Client: The target is a LysM domain-containing protein from Streptosporangiaceae, and the chain shown may be only one domain of it.
Target sequence: MSDEPIEPPVRPETITVGPEESLWEIAEKYFEDGSLWERIYAANRDVIGDPHRLRQGVRLQLPMEIYPAHLRSVARAFDLERNDLASYVKDAMDELNAIGNFWGGGQPGTTFFKGEGGGTGYEAVSGQIAKGVDANLDGHEEISKRLRLMADRVQVTDWDNVTTILSVRPDK
Starting sequence of the binder, a 66-residue minibinder: MSAEERRRLARLPPPLRPLYRFFLKFRERMEKAGLNSAPVQRFFRLIETFFEEFEKRWQKLLKLVN
Everything discussed here, structures and outcomes alike, is computed by a prediction model and untested by experiment. The first candidate is L16V+L61Y. In the parent, L16, early in the binder's second helix, rests on the target's G132, and L61, near the end of the third helix, covers the target's A77, F78 and E81. Would you be able to tell me whether this pair damages the interface?

Consultant: Yes, predicted binding suffers badly, so the parent stays. The model settles on no reliable placement for this candidate, which leaves no new contacts to read and no way to divide the blame. One inference is size: valine is smaller than leucine and tyrosine is larger, so neither fills the old space in the same way.

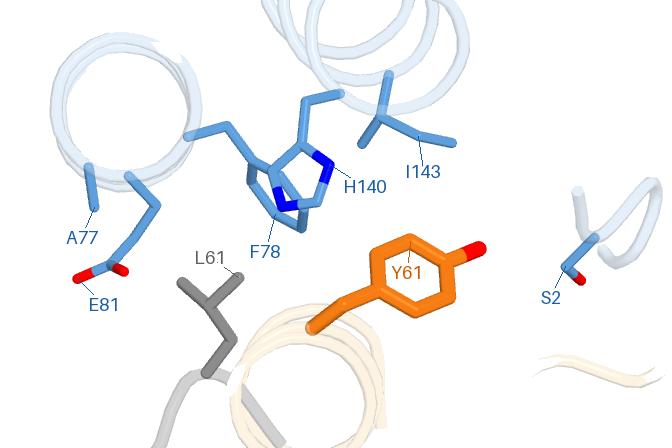
L61Y beside the target's A77, F78, E81 and H140, with the old side chain gray, the new one orange and the target's residues blue. Each close-up shows one of several predicted models, with close polar atoms joined by dashes; a bond that most other predictions lack is treated as absent in the text.

Client: F22K+R29K: keep or toss, binding-wise? Both sit on the second helix. F22 lies against the target's A124 and V125, while R29's side chain hydrogen-bonds to the backbone of the target's T120 and rests on that residue.

Consultant: Toss; predicted binding worsens, and the parent is unchanged. K22 keeps V125 but loses A124. K29 leaves T120 and forms a salt bridge with the target's E116 instead. Elsewhere, the binder's F54 loses V133. Probably a charged lysine is a poor stand-in for an aromatic ring against alanine and valine, though the two mutations can't be separated here.

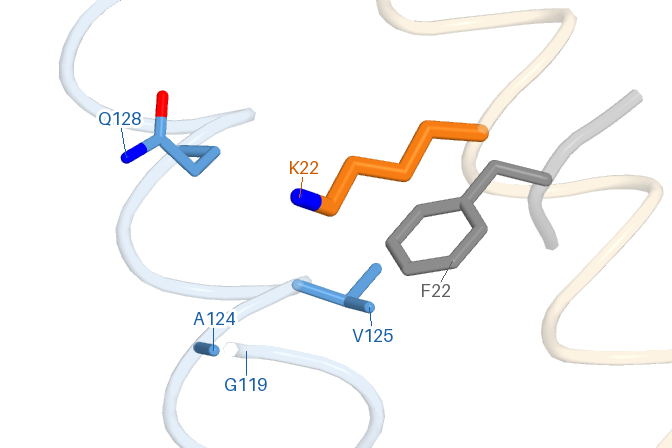
F22K beside the target's A124, V125 and Q128.

Client: Classify the effect of L46F+L64F on interface affinity: enhancing, neutral or detrimental? On the third helix, L46 touches the target's E95 and L96, and L64 sits loosely near H70, V74 and A77.

Consultant: Detrimental, by the prediction, so the parent holds. Oddly, the contacts grow. F46 keeps E95 and L96 and adds A92, and F64 lies on S73 and A77. The binder's L35 also gains T111, and its F50 gains Y88 and A92. Nothing in these contacts explains the loss, which is a useful warning that more touching is not the same as better predicted binding.

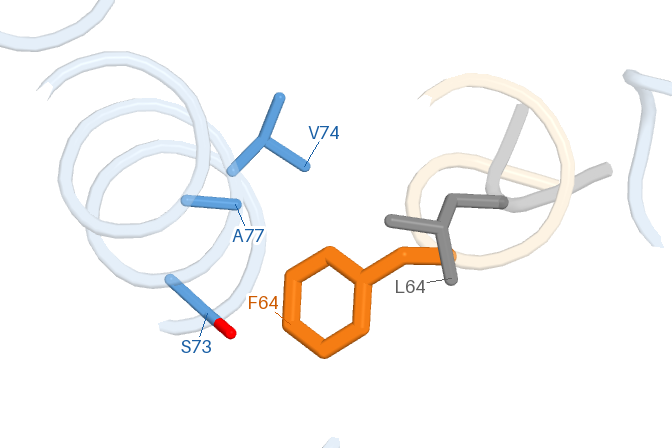
L64F beside the target's S73, V74 and A77.

Client: Can the P39G+R57K variant out-bind the parent? P39, at the start of the third helix, sits on the target's F102. R57, further along that helix, lies on E81 and makes salt bridges with E81 and D84.

Consultant: No, it is expected to fall far short, and the parent remains. G39 has little left to offer F102. K57 still pairs with both acids and also reaches L85. The binder's R42 gains a salt bridge with E95 and F50 gains V89, but F54 loses V89 and W58 loses H140. Since lysine keeps the positive charge, lost charge can't be the reason, and the contacts don't say which mutation does the harm.

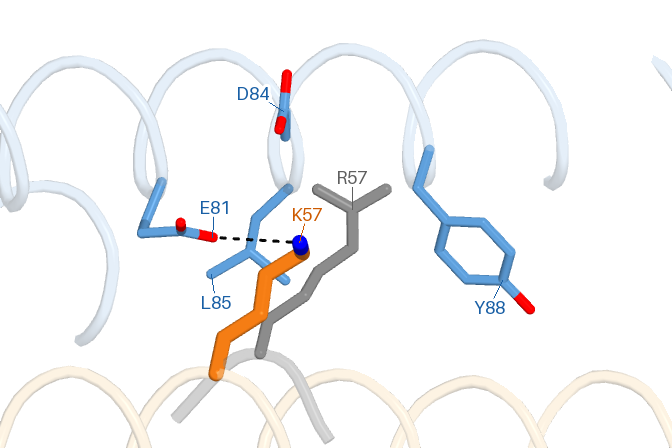
R57K beside the target's E81, D84, L85 and Y88.

Client: Would F50Y+E53R be a gain or a loss for binding to the target? These are neighbors on the third helix: F50 lies on the target's I129 and V133, and E53 on Y88.

Consultant: A loss, according to the model; the parent stands. Y50 gives up I129 and V133 and rests on Y88. R53 keeps Y88 and adds a salt bridge with D84. A likely reason is that tyrosine's polar hydroxyl is less at home than plain phenylalanine beside isoleucine and valine. Whatever the new salt bridge brings, it doesn't rescue the pair.

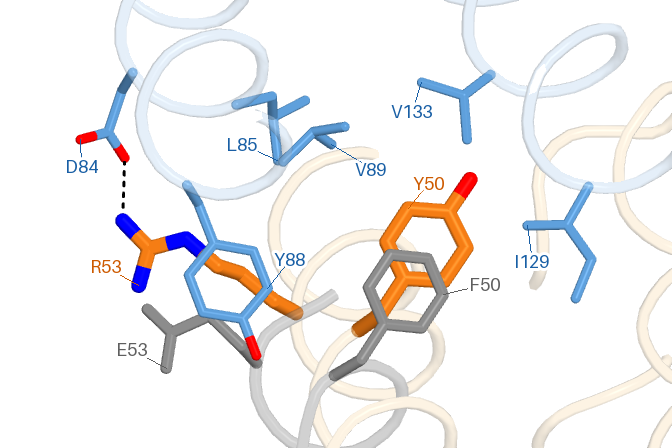
F50Y and E53R beside the target's D84, L85, Y88, I129 and V133.

Client: Would you be able to tell me whether F54W damages the interface? F54, on the third helix, touches five target residues: L85, Y88, V89, V133 and N136.

Consultant: Yes, binding is predicted to suffer, and the parent is kept. W54 holds on to L85, V89 and N136, adds L137 and hydrogen-bonds to N136, but it loses Y88 and V133. The binder's F50 shifts too, gaining Y88 and losing I129. Tryptophan is the larger side chain, so it may simply fit less well here, and the extra hydrogen bond doesn't make up for it.

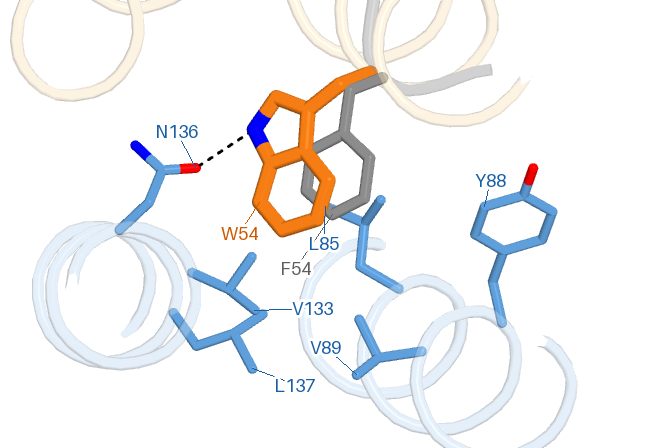
F54W beside the target's L85, Y88, V89, V133, N136 and L137.

Client: E53I+R57Q: keep or toss? E53 rests on the target's Y88, and R57 on E81, with salt bridges to E81 and D84.

Consultant: Toss; predicted binding worsens by a wide margin, and the parent carries on. The model gives no pose firm enough to read contacts from. Glutamine is uncharged and can't form R57's salt bridges, which probably contributes. Charge can't be the whole story at 57, though, because the candidate with lysine there also did very poorly.

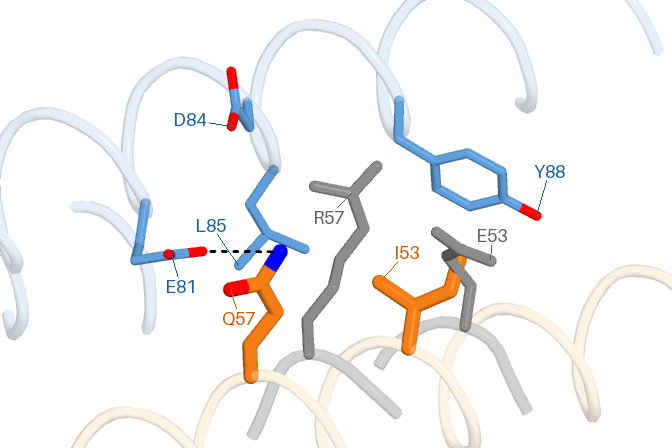
E53I and R57Q beside the target's E81, D84, L85 and Y88.

Client: How would you classify E53Y+F54S: enhancing, neutral or detrimental? E53 touches the target's Y88, and F54 has the same five contacts as before: L85, Y88, V89, V133 and N136.

Consultant: Enhancing, on the prediction, and it becomes the new parent. Y53 lies on both L85 and Y88, while S54 only grazes L85. Around them, the binder's R42 gains a salt bridge with E95, L46 trades E95 for A92, F50 trades I129 for Y88, and L16 loses G132. Tyrosine offers a ring to Y88 and L85, which may help, but the pair can't be split. Why giving up so much of F54's contact costs nothing overall is not clear.

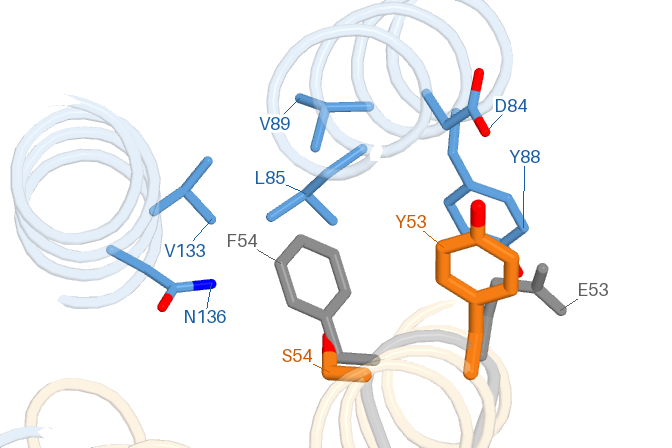
E53Y and F54S beside the target's D84, L85, Y88, V89, V133 and N136.

Client: Can the R42L variant out-bind this new parent? R42, in the first half of the third helix, makes that salt bridge with the target's E95 and also lies on I99.

Consultant: No, the model has it falling short, so the parent stays. L42 keeps I99 but can't pair with E95. The binder's F50 gains V89 and R57 gains packing on E81, while L46 loses A92. This is a single mutation, so the loss belongs to position 42, and the missing salt bridge is the likely reason.

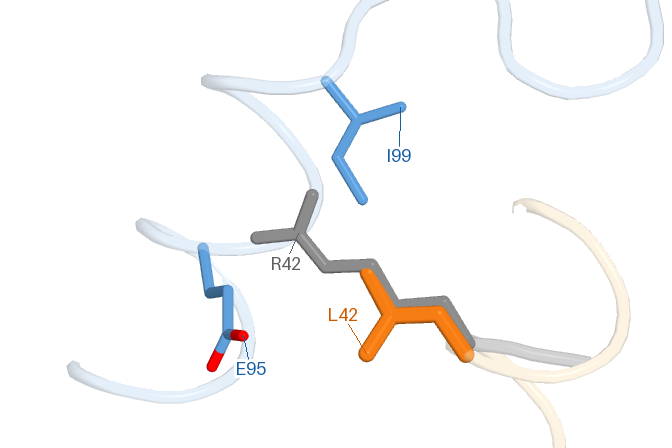
R42L beside the target's E95 and I99.

Client: Would L16E+W58F be a gain or a loss? In this parent L16 rests on the target's N136, and W58, late in the third helix, lies on F78 and H140.

Consultant: A loss, and a large one by prediction; the parent is unchanged. Again the model commits to no pose, so there are no new contacts to compare. Both mutations give up nonpolar surface, one by bringing in a charge and the other by shrinking the ring. That may be the reason, but the shares can't be told apart.

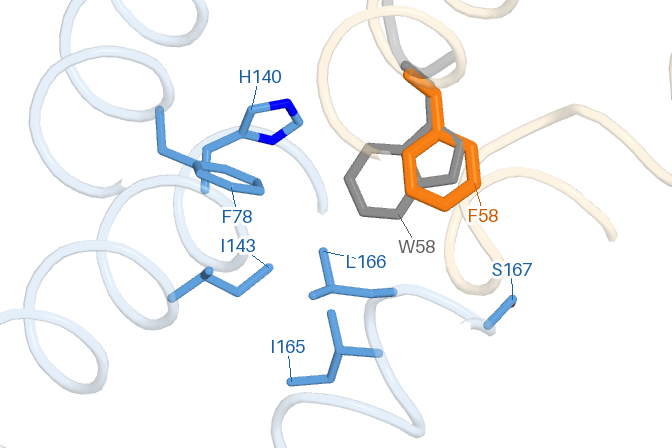
W58F, laid onto the earlier design's pose, beside the target's F78, H140 and L166.

Client: Would you be able to tell me whether P15N+Y53E damages the interface? P15, at the start of the second helix, sits on the target's A135 and N136. Y53 is the recently added tyrosine, on L85 and Y88.

Consultant: No, it likely benefits binding, and it is the new parent. N15 hydrogen-bonds to N136, pairs backbone to backbone with L166 and rests on L166. E53, the original residue restored, only skims L85. The binder's F23 gains I129, L46 makes a backbone hydrogen bond to Y88, and T49 touches Y88. In exchange, P13 loses N136, R42 loses I99 and W58 loses H140. Asparagine's side chain can hydrogen-bond and proline's can't, which may help, though two positions changed. Evidently the tyrosine at 53 wasn't essential.

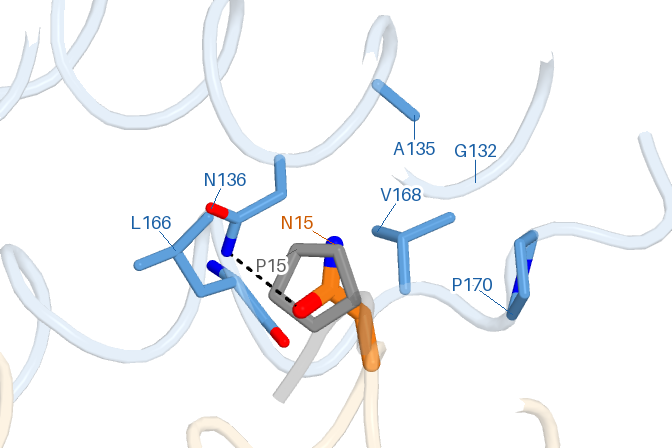
P15N beside the target's G132, A135, N136 and L166.

Client: F26L+L61V: keep or toss? F26, midway along the second helix, is surrounded by the target's F112, T120, G121, Y122 and V125. L61 still covers A77, F78 and E81.

Consultant: Toss; the predicted drop is large, and the parent stays. No dependable pose comes out, so the new contacts are unknown. Both replacements are smaller than what they replace, and probably leave nonpolar surface on the target less well covered. Which one matters more is open.

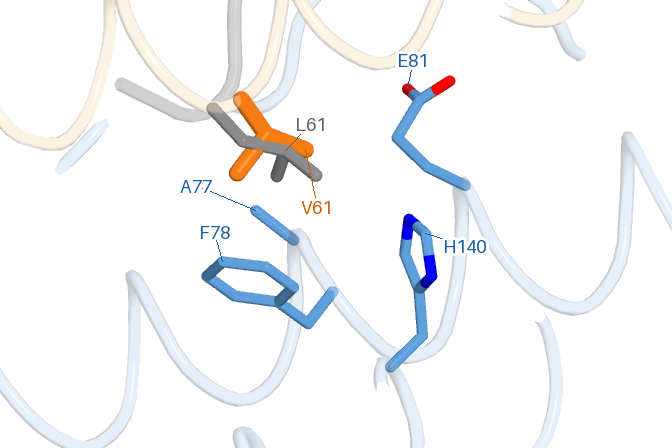
L61V beside the target's A77, F78, E81 and H140.

Client: Classify R57L for me. R57 now touches the target's E81, D84 and L85, with salt bridges to both acids.

Consultant: Strongly detrimental, in the model's view, so the parent holds. L57 rests on F78, E81 and H140. The binder's N15 loses its hydrogen bond to N136, and L61 loses E81. Here 57 is the only position changed, so the cost is its own. Leucine finds neighbors but has no charge to offer the two acids, which is the likely reason.

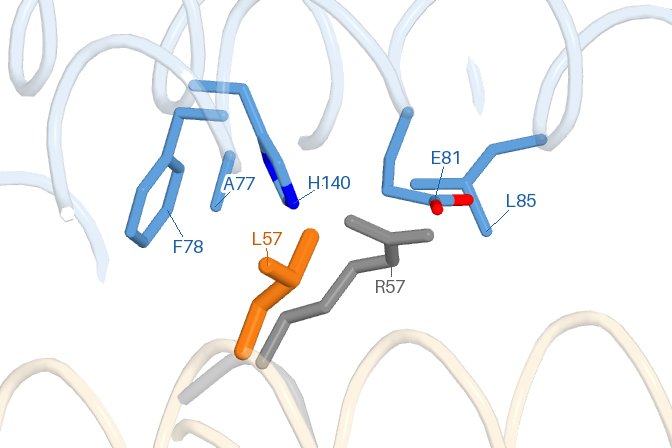
R57L, with the old binder laid onto the new pose, beside the target's F78, E81, L85 and H140.

Client: Can F26H+L64I out-bind the parent? F26 has the five contacts already described, and L64, near the end of the third helix, touches the target's V74.

Consultant: No, it is predicted to fall short, and the parent remains. H26 is left with a side-chain hydrogen bond to the backbone of T120, and I64 moves to A77. The binder's P13 gains N136, R42 gains I99 and E53 gains Y88, but N15 loses its contacts with N136 and L166. Histidine's smaller, more polar ring is probably a weak substitute for phenylalanine in this pocket, although L64I may share the blame.

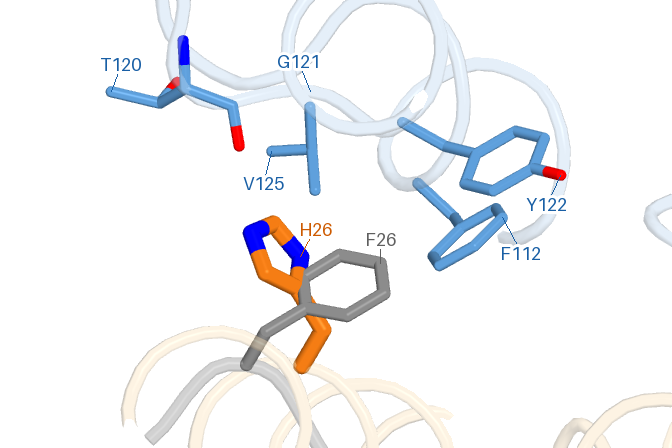
F26H beside the target's F112, T120, G121, Y122 and V125.

Client: Would L35Y be a gain or a loss? L35 sits in the loop between the second and third helices, on the target's P108 and F112.

Consultant: Neither one; predicted binding is about the same, and the parent is kept. Y35 stays on F112, and its side chain hydrogen-bonds to the backbone of P108. Meanwhile the binder's P14 loses S167, and N15 loses its backbone pairing with L166. Perhaps the gain and the losses roughly cancel.

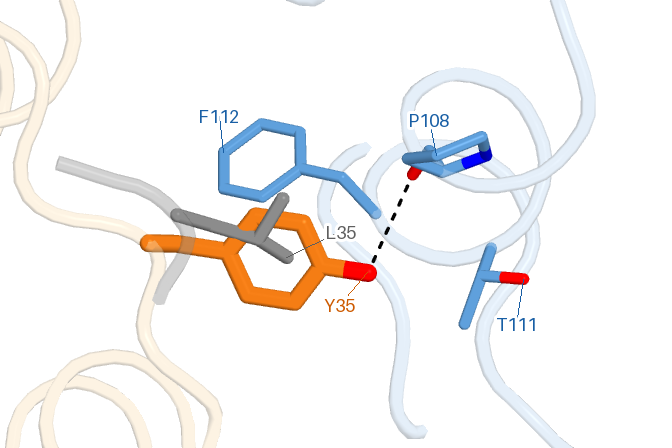
L35Y beside the target's P108, T111 and F112.

Client: Does L46Y+F50L damage the interface? L46 makes its backbone hydrogen bond to the target's Y88 and lies on E95 and L96. F50 covers L85, Y88, V89 and V133.

Consultant: Yes, binding likely suffers severely, so the parent stays. Y46 hydrogen-bonds to E95 and still touches E95 and L96, but the backbone bond to Y88 is gone. L50 keeps only Y88 and V133. The binder's R42 gains I99, N15 loses its bond to N136, and R57 loses its packing on D84. Leucine is smaller than phenylalanine and covers less here, a plausible part of the cost.

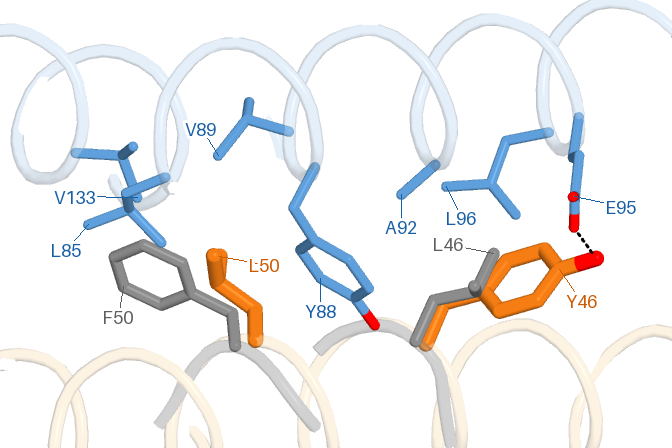
L46Y and F50L beside the target's L85, Y88, V89, E95, L96 and V133.

Client: P39G, this time alone: keep or toss? P39 still sits on the target's F102.

Consultant: Keep; predicted binding improves, and this is the new parent. G39 hardly meets F102. Its neighbors adjust: the binder's L35 gains T111, V40 trades F102 for W103, and F43 gains F112, while F23 and I47 both lose I129. Glycine is smaller and more flexible than proline, which may let that end of the helix settle differently. The earlier failure alongside R57K now looks more like the lysine's doing, though the parent was different then.

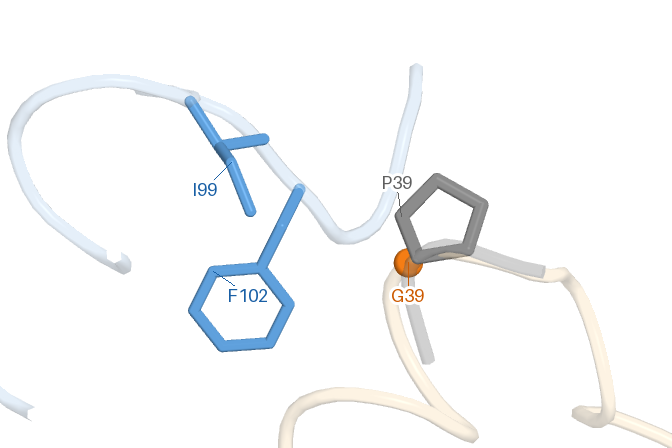
P39G beside the target's I99 and F102.

Client: And V65I: enhancing, neutral or detrimental? V65 is next to last in the chain and touches the target's W159.

Consultant: Neutral, as predicted, so the parent stays. I65 keeps W159 and adds F78 and T163. The slightly larger side chain finds more to touch, yet the prediction doesn't move.

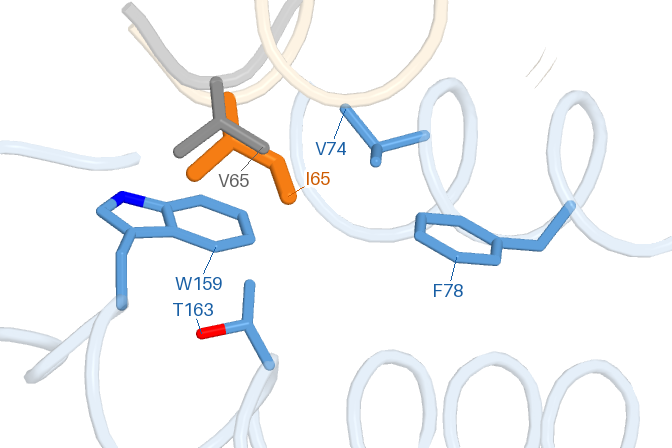
V65I beside the target's V74, F78, W159 and T163.

Client: Which design ends up best overall?

Consultant: The parent that came from P39G. It differs from the start by P15N, P39G and F54S, with E53 back to its original glutamate, and it is predicted to be far better than the start.
Final sequence: MSAEERRRLARLPPNLRPLYRFFLKFRERMEKAGLNSAGVQRFFRLIETFFEESEKRWQKLLKLVN

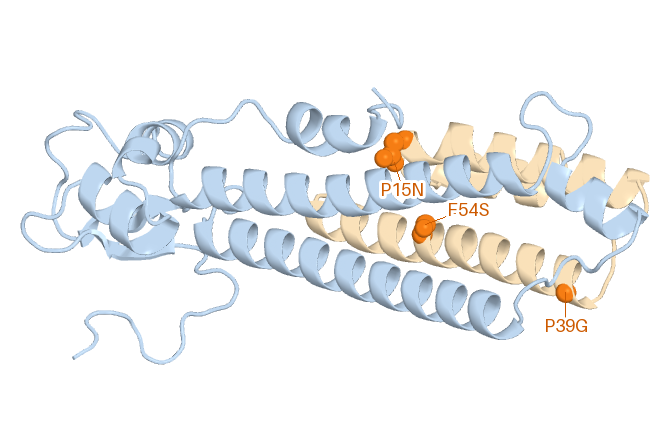
The whole final complex, with the target pale blue, the binder pale orange and the side chains that differ from the start as orange spheres.

Client: So what does this target want from a binder?

Consultant: The predictions favor a nonpolar face on two helices with a few well-placed charges. On the second helix, F22 and F26 should stay large and aromatic against V125, F112 and Y122. On the third, F50 does the same against L85, Y88, V89 and V133, and L46 and L61 look best left as leucine. Every replacement tried at these positions lost, though always with a second mutation, so the individual costs are uncertain. The same doubt covers L16 and W58.

The clearest charge lesson is R57, facing E81 and D84. Leucine there is very costly by itself, and the lysine and glutamine candidates failed too. R42, facing E95, also earns its place on a single-mutation test.

Some places are more forgiving. L35 accepts tyrosine and V65 accepts isoleucine without a predicted change. Glycine is favored over proline at 39. At 54, tryptophan hurts, while serine belongs to the best design. Asparagine at 15 arrived in an improved pair, but the final model shows no clear contact for it, so its role is unsettled.

What to avoid is putting lysine or histidine where the aromatic rings sit, trimming the large nonpolar side chains, or removing the arginines that face acids. Nor should a longer contact list be trusted alone: L46F+L64F gained contacts and was still predicted to bind worse.